Mutating a nanobody against a Myb/SANT-like domain-containing protein

Target, a Myb/SANT-like domain-containing protein from Thalictrum thalictroides (possibly a single domain of it): MSQRGTGFRPLEDQLLCEAYVLHSTDVVVGAYQKNDDMWKKIQTTFNHEAVDKNNLDHRTIKSLECRWDKISPAV

Starting nanobody, numbered sequentially along the chain, as is the target: QVQLVESGGGLVQPGGSLRLSCAASRSVSDFRLMGWYRQAPGKERESVASHLPGDRTFYADSVKGRFTISRDNAKNTVYLQMNSLKPEDTAVYYCTTLDKKTRKVSWGQGTQVTVSS

Predicted starting complex, target first:
């Protein structure tokens, strides 16, 4: 049984990073603020790749945002 | 704070090849992701290919088997070898990075690829 609340798989971290880069708007401004519309697009892209293409479980926006805040360099 | 220098775009006939380069002003080890995204006229931006830690790679389904991403760590450069180009590959191609520590995303200015007979 897999648990989704606290453990992102390496593939899920990859998909989150890809989705974040795709929907980021900071290229023009450099310090652009995050917004709800960006995270809706990130979630849609993430879940399409995770659920429809990789048979993984759905992630909520809150789960993705929380994981994004915790992503750090490999130790 | 990251400077990205893209090169290699241009006009090419269908079936042709191009090689894109993106040199970064910092070590590729600073990035969780370094890769290529594109935007065609009237379309949304889409992922093309990415290089990730552990020599992992990602390719969009539309380019698998035709495009190859690679990197030269000594030169802090990633490459996109594009073979068997089709008109639907016409787009502005952007080099992108995701910083490991700050999680900031950087985009280059883009290089135009036009596939037309």
């Amino acid at each position: 049984m897999s648990q989704r609340g606290t453990g992102f798989r390496p593939l899920e971290d990859q998909l989150l990073c890809e989705a974040y880069v795709l929907h980021s708007t900071d290229v023009v401004v450099g310090a652009y603020q995050k917004n709800d519309d960006m995270w809706k697009k990130i979630q849609t892209t993430f879940n399409h790749e995770a659920v429809d293409k990789n048979n993984l479980d759905h992630r909520t926006i809150k789960s993705l945002e929380c994981r994004w805040d915790k992503i750090s360099p490999a130790v | 704070q990251v400077q990205l220098v893209e090169s290699g775009g241009g006009l090419v006939q269908p079936g042709g090849s191009l090689r894109l380069s993106c040199a970064a002003s910092r070590s590729v080890s600073d990035f969780r992701l370094m890769g290529w995204y594109r935007q065609a006229p009237g379309k949304e931006r889409e992922s093309v290919a990415s290089h990730l830690p552990g020599d992992r790679t990602f390719y969009a389904d539309s380019v698998k088997g035709r495009f190859t991403i690679s990197r030269d760590n000594a030169k802090n450069t990633v490459y996109l070898q594009m073979n068997s180009l089709k008109p639907e590959d016409t787009a502005v191609y952007y080099c992108t990075t995701l910083d490991k520590k700050t999680r900031k995303v950087s985009w280059g200015q883009g290089t135009q690829v036009t596939v037309s007979s």

All structures and binding effects here are model predictions, and experiments might show something different.

Step 1. F58G+R103F ranked lower than the starting design, which served as the template. In the binder, Phe58 of CDR2 had rested against target Glu18, while Arg103 of CDR3 lay against target Trp68 and Asp69 and hydrogen-bonded to their backbone. Glycine has no side chain for packing, and a phenyl ring cannot donate such bonds. The variant could not be placed reliably, and either mutation may have been responsible.

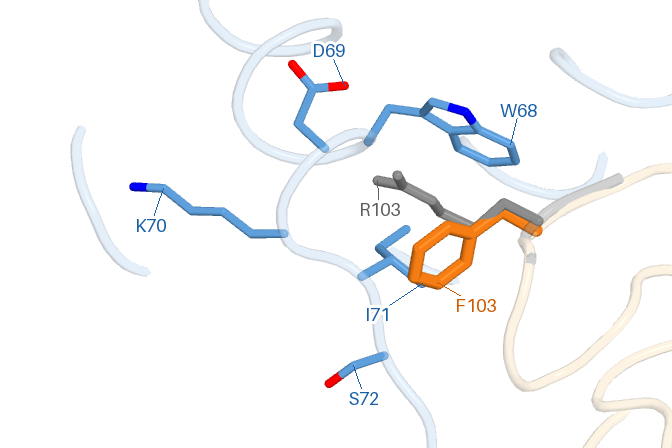
R103F near target Trp68 and Asp69, with the variant laid onto the template's pose (old side chain gray, new one orange, target residues blue). The close-ups each come from a single predicted structure, whose polar contacts are dashed; the description keeps to bonds found in a majority of the models.

Step 2. L33N+R56Y ranked far lower. Binder Leu33, in CDR1, had packed against target Cys17 and Glu18, whereas Arg56, in CDR2, only grazed target Pro10, Leu11 and Gln14. No dependable binding mode emerged. Replacing a nonpolar contact with a polar amide was a plausible cost, though the tyrosine's share was unknown.

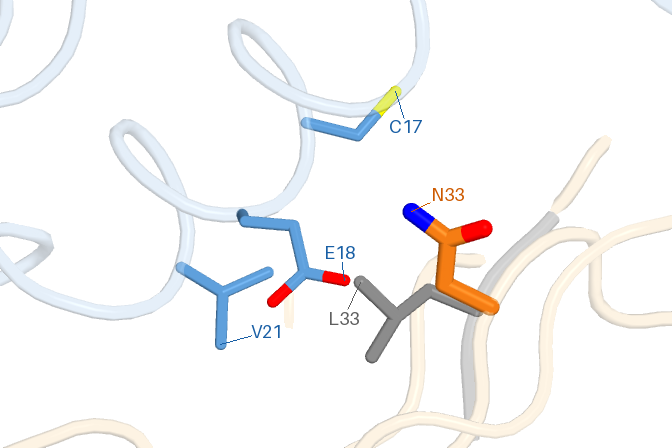
L33N near target Cys17, Glu18 and Val21, overlaid on the template's pose.

Step 3. With L98Q+R103Y the design ranked far lower. Binder Leu98, in CDR3, had sat against target Cys17, Val21 and Trp68, a hydrophobic group poorly suited to glutamine. Tyrosine also removed the arginine that had bonded to the target backbone. The position of the variant was uncertain, and the two effects could not be separated.

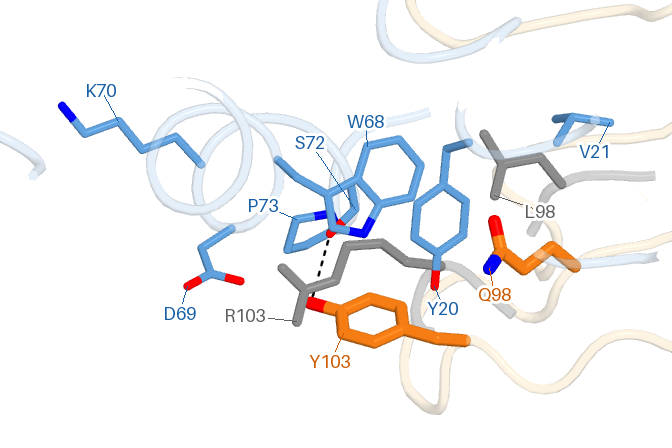
L98Q+R103Y with target Tyr20, Val21, Trp68 and Asp69.

Step 4. L33W alone ranked far lower. The binder leucine's fit against target Cys17 and Glu18 gave way to a complex that could not be modelled with confidence. Tryptophan is also hydrophobic, so its large, rigid ring was the likelier problem.

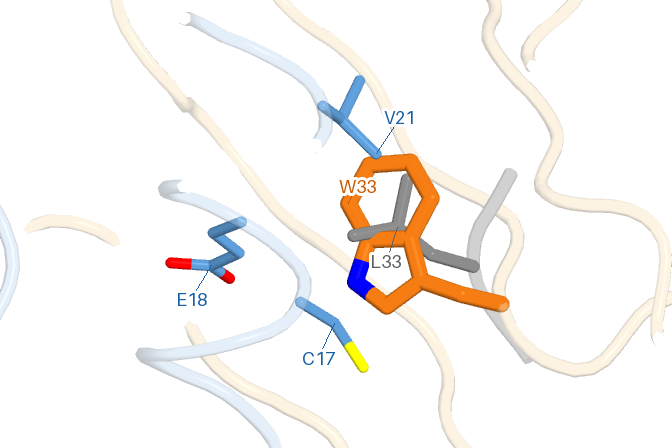
L33W beside target Cys17, Glu18 and Val21.

Step 5. S50G+R103Y ranked lower. Glycine removed the hydroxyl with which binder Ser50, in CDR2, had hydrogen-bonded to target Glu18, and tyrosine replaced the arginine bonded to target Trp68 and Asp69. No reliable arrangement was found. Every variant so far with an aromatic residue at binder position 103 had fallen, but each carried another mutation.

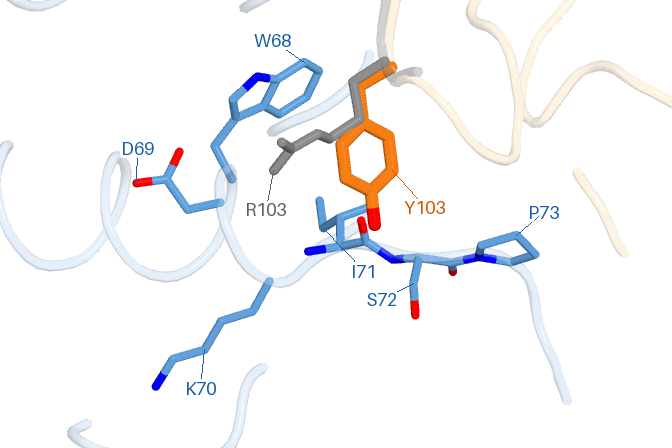
R103Y near target Trp68 and Asp69, superimposed on the template's pose.

Step 6. The single mutation S50E also ranked lower. It exchanged the binder's small hydrogen-bond donor to target Glu18 for a longer, negatively charged side chain. Repulsion between the carboxylates, or crowding, could explain why the model found no convincing placement.

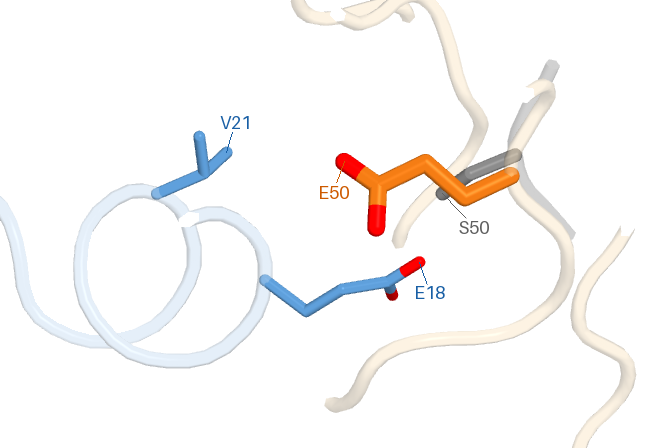
S50E near target Glu18 and Val21, laid onto the template's pose.

Step 7. F58T ranked about level with the template and was not adopted. Binder Phe58 had packed on target Glu18; threonine hydrogen-bonded to that residue instead and leaned on target Gln14. Elsewhere, binder Arg103 lost its bond to the backbone of target Trp68. Gains and losses may have cancelled, and an aromatic ring did not appear essential at position 58.

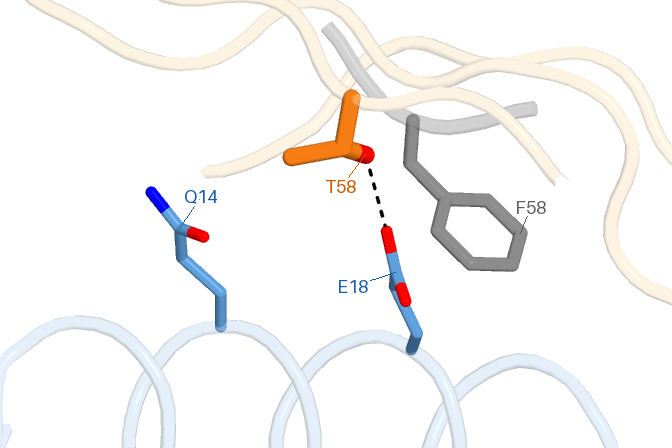
F58T with target Gln14 and Glu18.

Step 8. L52D+L98R ranked far lower, leaving the starting design as the template. Both mutations put charges in place of binder leucines: Leu52, in CDR2, had touched target Gln14, and Leu98 had met target Cys17, Val21 and Trp68. The variant had no trustworthy pose. Arginine may have been costly to bury, and aspartate may have been repelled by nearby target Glu18.

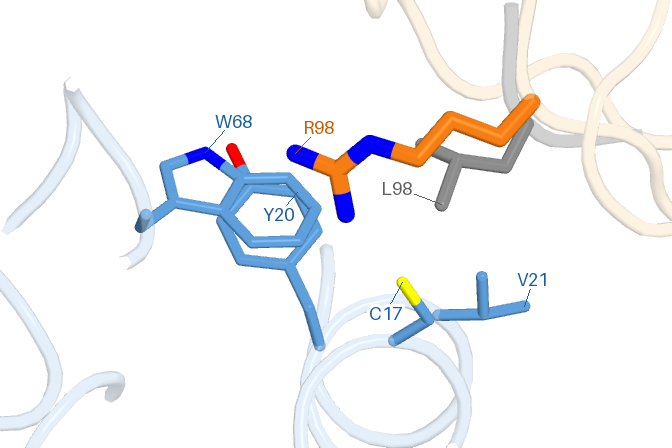
L98R near target Cys17, Val21 and Trp68, overlaid on the template's pose.

Step 9. L98F ranked far lower despite keeping the binder side chain nonpolar. Leucine had nestled against target Cys17, Val21 and Trp68, but with phenylalanine the binder could not be positioned reliably. This suggested that the site selected for size and shape as well as hydrophobicity.

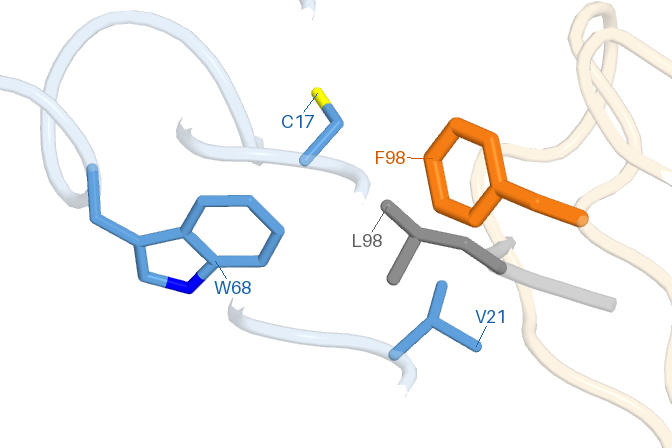
L98F beside target Cys17, Val21 and Trp68.

Step 10. The pair S50Y+L98Y ranked far lower. Large rings replaced both the binder serine that bonded to target Glu18 and the leucine beside target Trp68, and no credible complex resulted. Crowding at position 98 would agree with step 9, although the tyrosine at position 50 may have contributed.

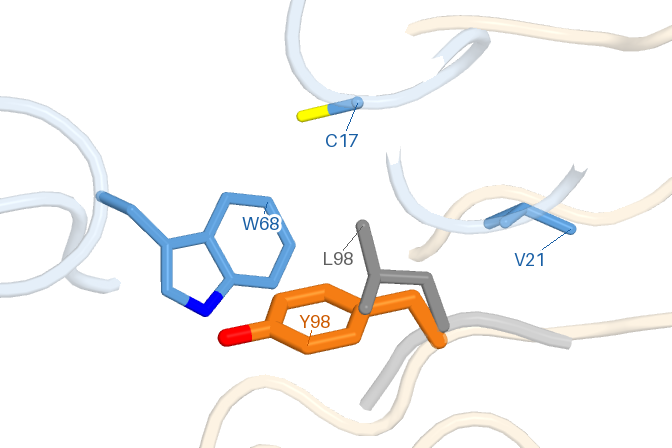
L98Y near target Cys17, Val21 and Trp68, superimposed on the template's pose.

Step 11. K101R+R103K ranked higher and became the new template. In the binder's CDR3, Lys101 had only brushed target Pro73, whereas Arg101 packed against target Val75. Lys103 kept the hydrogen bonds to the backbone of target Trp68 and Asp69 and still lay against Trp68, though no longer against Asp69. Both positions remained positively charged and able to donate hydrogen bonds. The new Val75 contact may have helped, but neither mutation was tested alone.

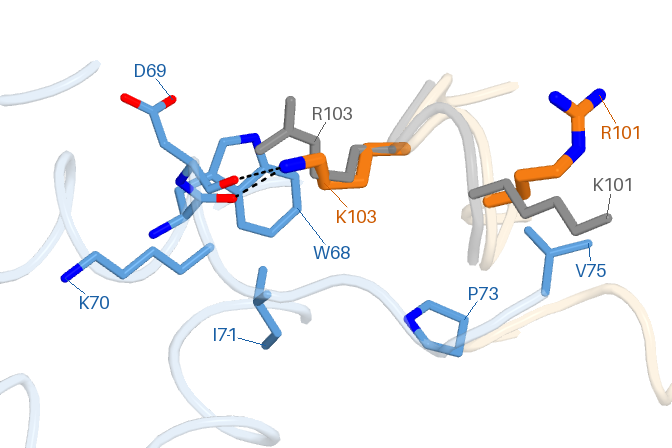
K101R+R103K with target Trp68, Asp69, Pro73 and Val75.

Step 12. Adding L52F gave a design that ranked higher again, and it was carried forward. Like the leucine before it, binder Phe52 packed on target Gln14. Around it, binder Arg56 settled against Gln14 and framework Ser47 gained a hydrogen bond to target Glu18. The broader ring probably seated this part of the binder more closely on the target helix.

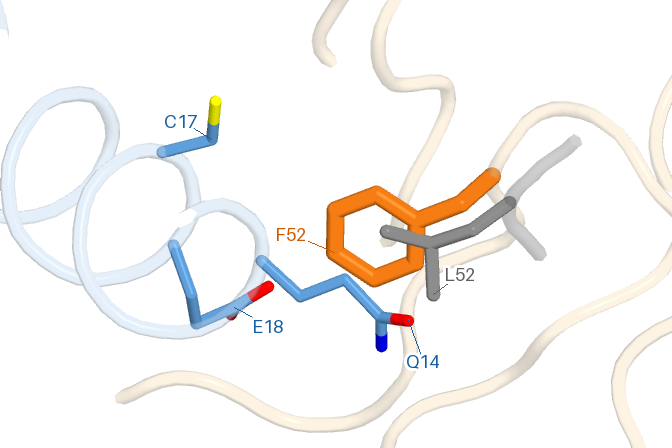
L52F with target Gln14, Cys17 and Glu18.

Step 13. F58Y+V105L ranked far lower. In the current template, binder Phe58 contacted target Leu15, Glu18 and Glu49, and Val105, in CDR3, packed against target Tyr20 and Val21. Each mutation added only a little bulk, yet the binding mode became uncertain. Either site may have lacked spare room.

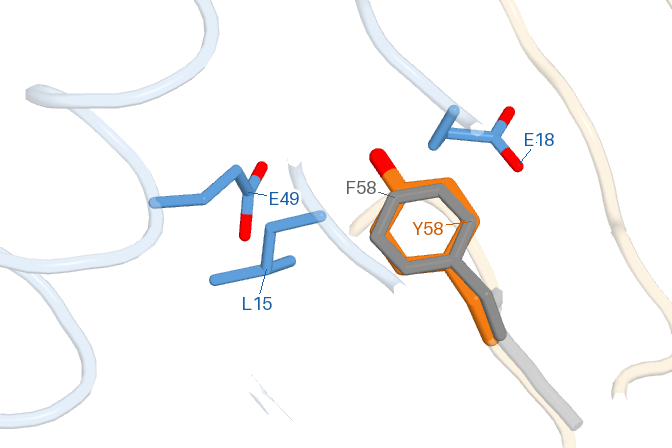
F58Y near target Leu15, Glu18 and Glu49, laid onto the template's pose.

Step 14. T96F ranked far lower. At the base of CDR3, binder Phe96 packed on target Val21 just as threonine had. Framework Trp107 gained contact with target Thr25, while framework Tyr37 lost a hydrogen bond to target Glu18. These modest changes did not account for so large a drop, though the bulky ring may have strained the surrounding packing.

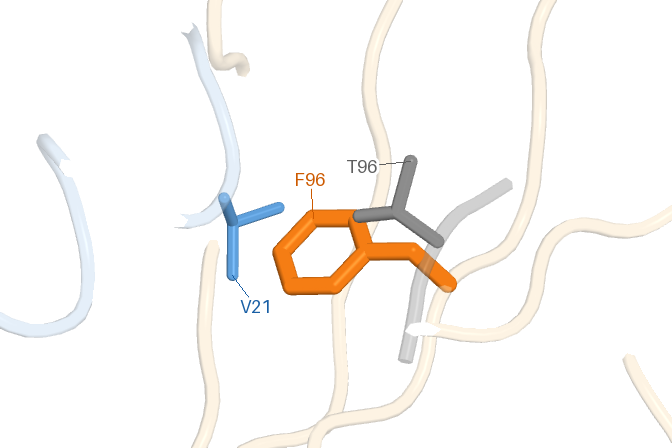
T96F beside target Val21.

Step 15. F58L+T96V ranked higher and replaced the template. Binder Leu58 kept the contact with target Glu18 but traded Leu15 and Glu49 for Leu11 and Gln14. Binder Val96 still met target Val21, now with a fully nonpolar side chain of about threonine's size, and binder Ser50 gained packing on Glu18. The framework lost hydrogen bonds from Tyr37 and Ser47 to target Glu18, and from Arg45 to the backbone of target Leu22. Better nonpolar fit may have outweighed those losses, but the credit could not be divided between the mutations.

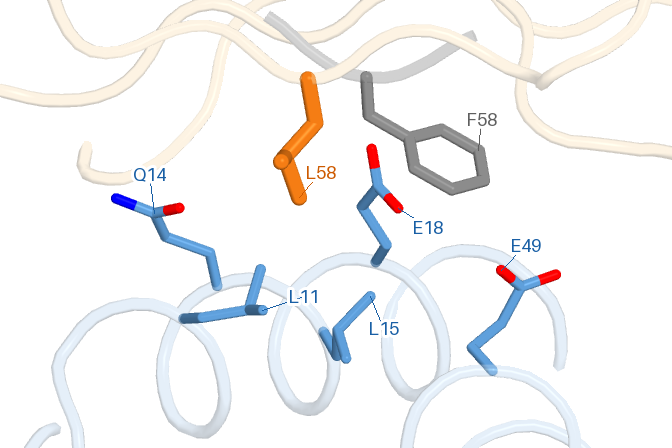
F58L with target Leu11, Gln14, Leu15, Glu18 and Glu49.

Step 16. L98A ranked lower. Where binder Leu98 had packed against target Cys17, Val21 and Trp68, alanine scarcely reached the first two and lost Trp68. Binder Phe52 gained contact with Cys17, apparently too little to compensate. A small side chain thus seemed to underfill the site that larger ones had probably crowded.

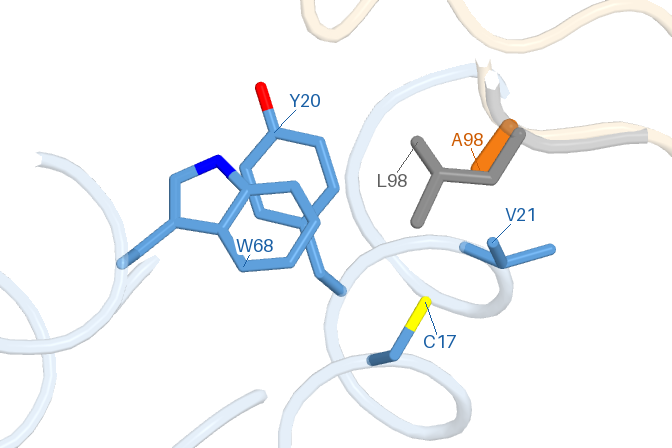
L98A with target Cys17, Tyr20, Val21 and Trp68.

Step 17. With V105Q the design ranked lower. Binder Gln105 formed a hydrogen bond to target Ser24 but gave up the valine's packing against target Tyr20 and Val21. The polar contact was probably worth less than the hydrophobic ones it replaced.

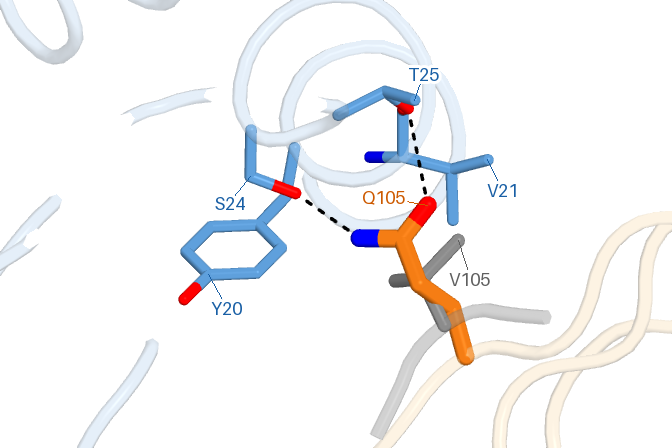
V105Q with target Tyr20, Val21, Ser24 and Thr25.

Step 18. L98I ranked about the same as the template, which kept its leucine. Binder Ile98 preserved the contacts with target Cys17, Val21 and Trp68. The two residues are isomers, so the site appeared to tolerate different branching when volume and aliphatic character were retained.

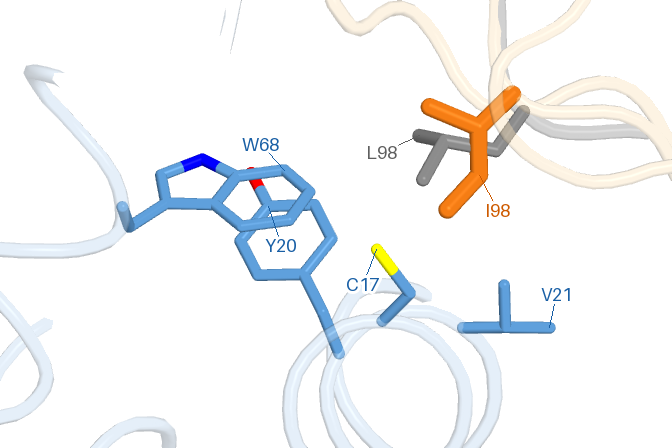
L98I with target Cys17, Tyr20, Val21 and Trp68.

Step 19. L33N+R56A ranked lower and was set aside. Binder Leu33 had packed on target Cys17 and Glu18, but asparagine made only glancing contact with Cys17 and Val21. Alanine likewise gave up most of binder Arg56's contact with target Gln14, and binder Leu58 lost target Leu11. The result echoed step 2, although L33N was again not isolated.

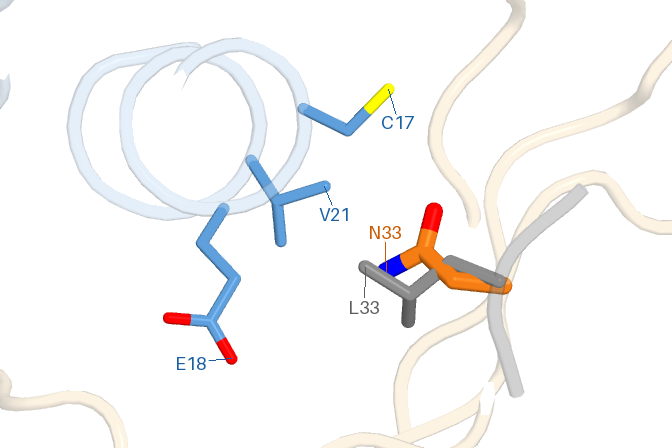
L33N with target Cys17, Glu18 and Val21.

The best design was the template from step 15, carrying L52F+F58L+T96V+K101R+R103K. It ranked far higher than the start, and its interface was predicted with confidence.

Final sequence: QVQLVESGGGLVQPGGSLRLSCAASRSVSDFRLMGWYRQAPGKERESVASHFPGDRTLYADSVKGRFTISRDNAKNTVYLQMNSLKPEDTAVYYCVTLDKRTKKVSWGQGTQVTVSS

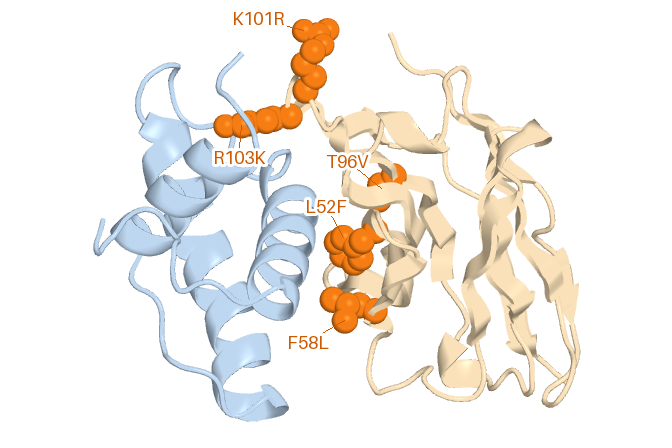
The whole final complex, with the target pale blue, the binder pale orange and the side chains that differ from the start as orange spheres.

The predictions favored a close-fitting nonpolar surface over target Cys17, Tyr20, Val21 and Trp68. On the binder, this meant leucine or isoleucine at position 98, leucine at 33, and compact side chains such as valine at 96 and 105. Framework Tyr37 and Trp107 completed the packing around target Val21.

Along target Leu11, Gln14 and Glu18, the models favored binder Phe52, the one site where a larger ring helped, together with Arg56, Leu58 and a small hydrogen-bond donor, Ser50, facing Glu18. Position 58 also accepted threonine. A long, positively charged side chain at binder position 103 suited the backbone of target Trp68, and Arg101 arrived with the favored Lys103. Binder Arg32 contacted target Cys17 and Ile71, and binder Asp61 formed a salt bridge with target Lys53, but neither binder position was varied.

The predictions argued against bulky aromatics at binder positions 33, 96 and 98, alanine at 98, glutamate at 50 and glutamine at 105. Polar or charged residues at 33, 52 and 98, and aromatics at 103, also appeared unfavorable, though that evidence came only from paired mutations.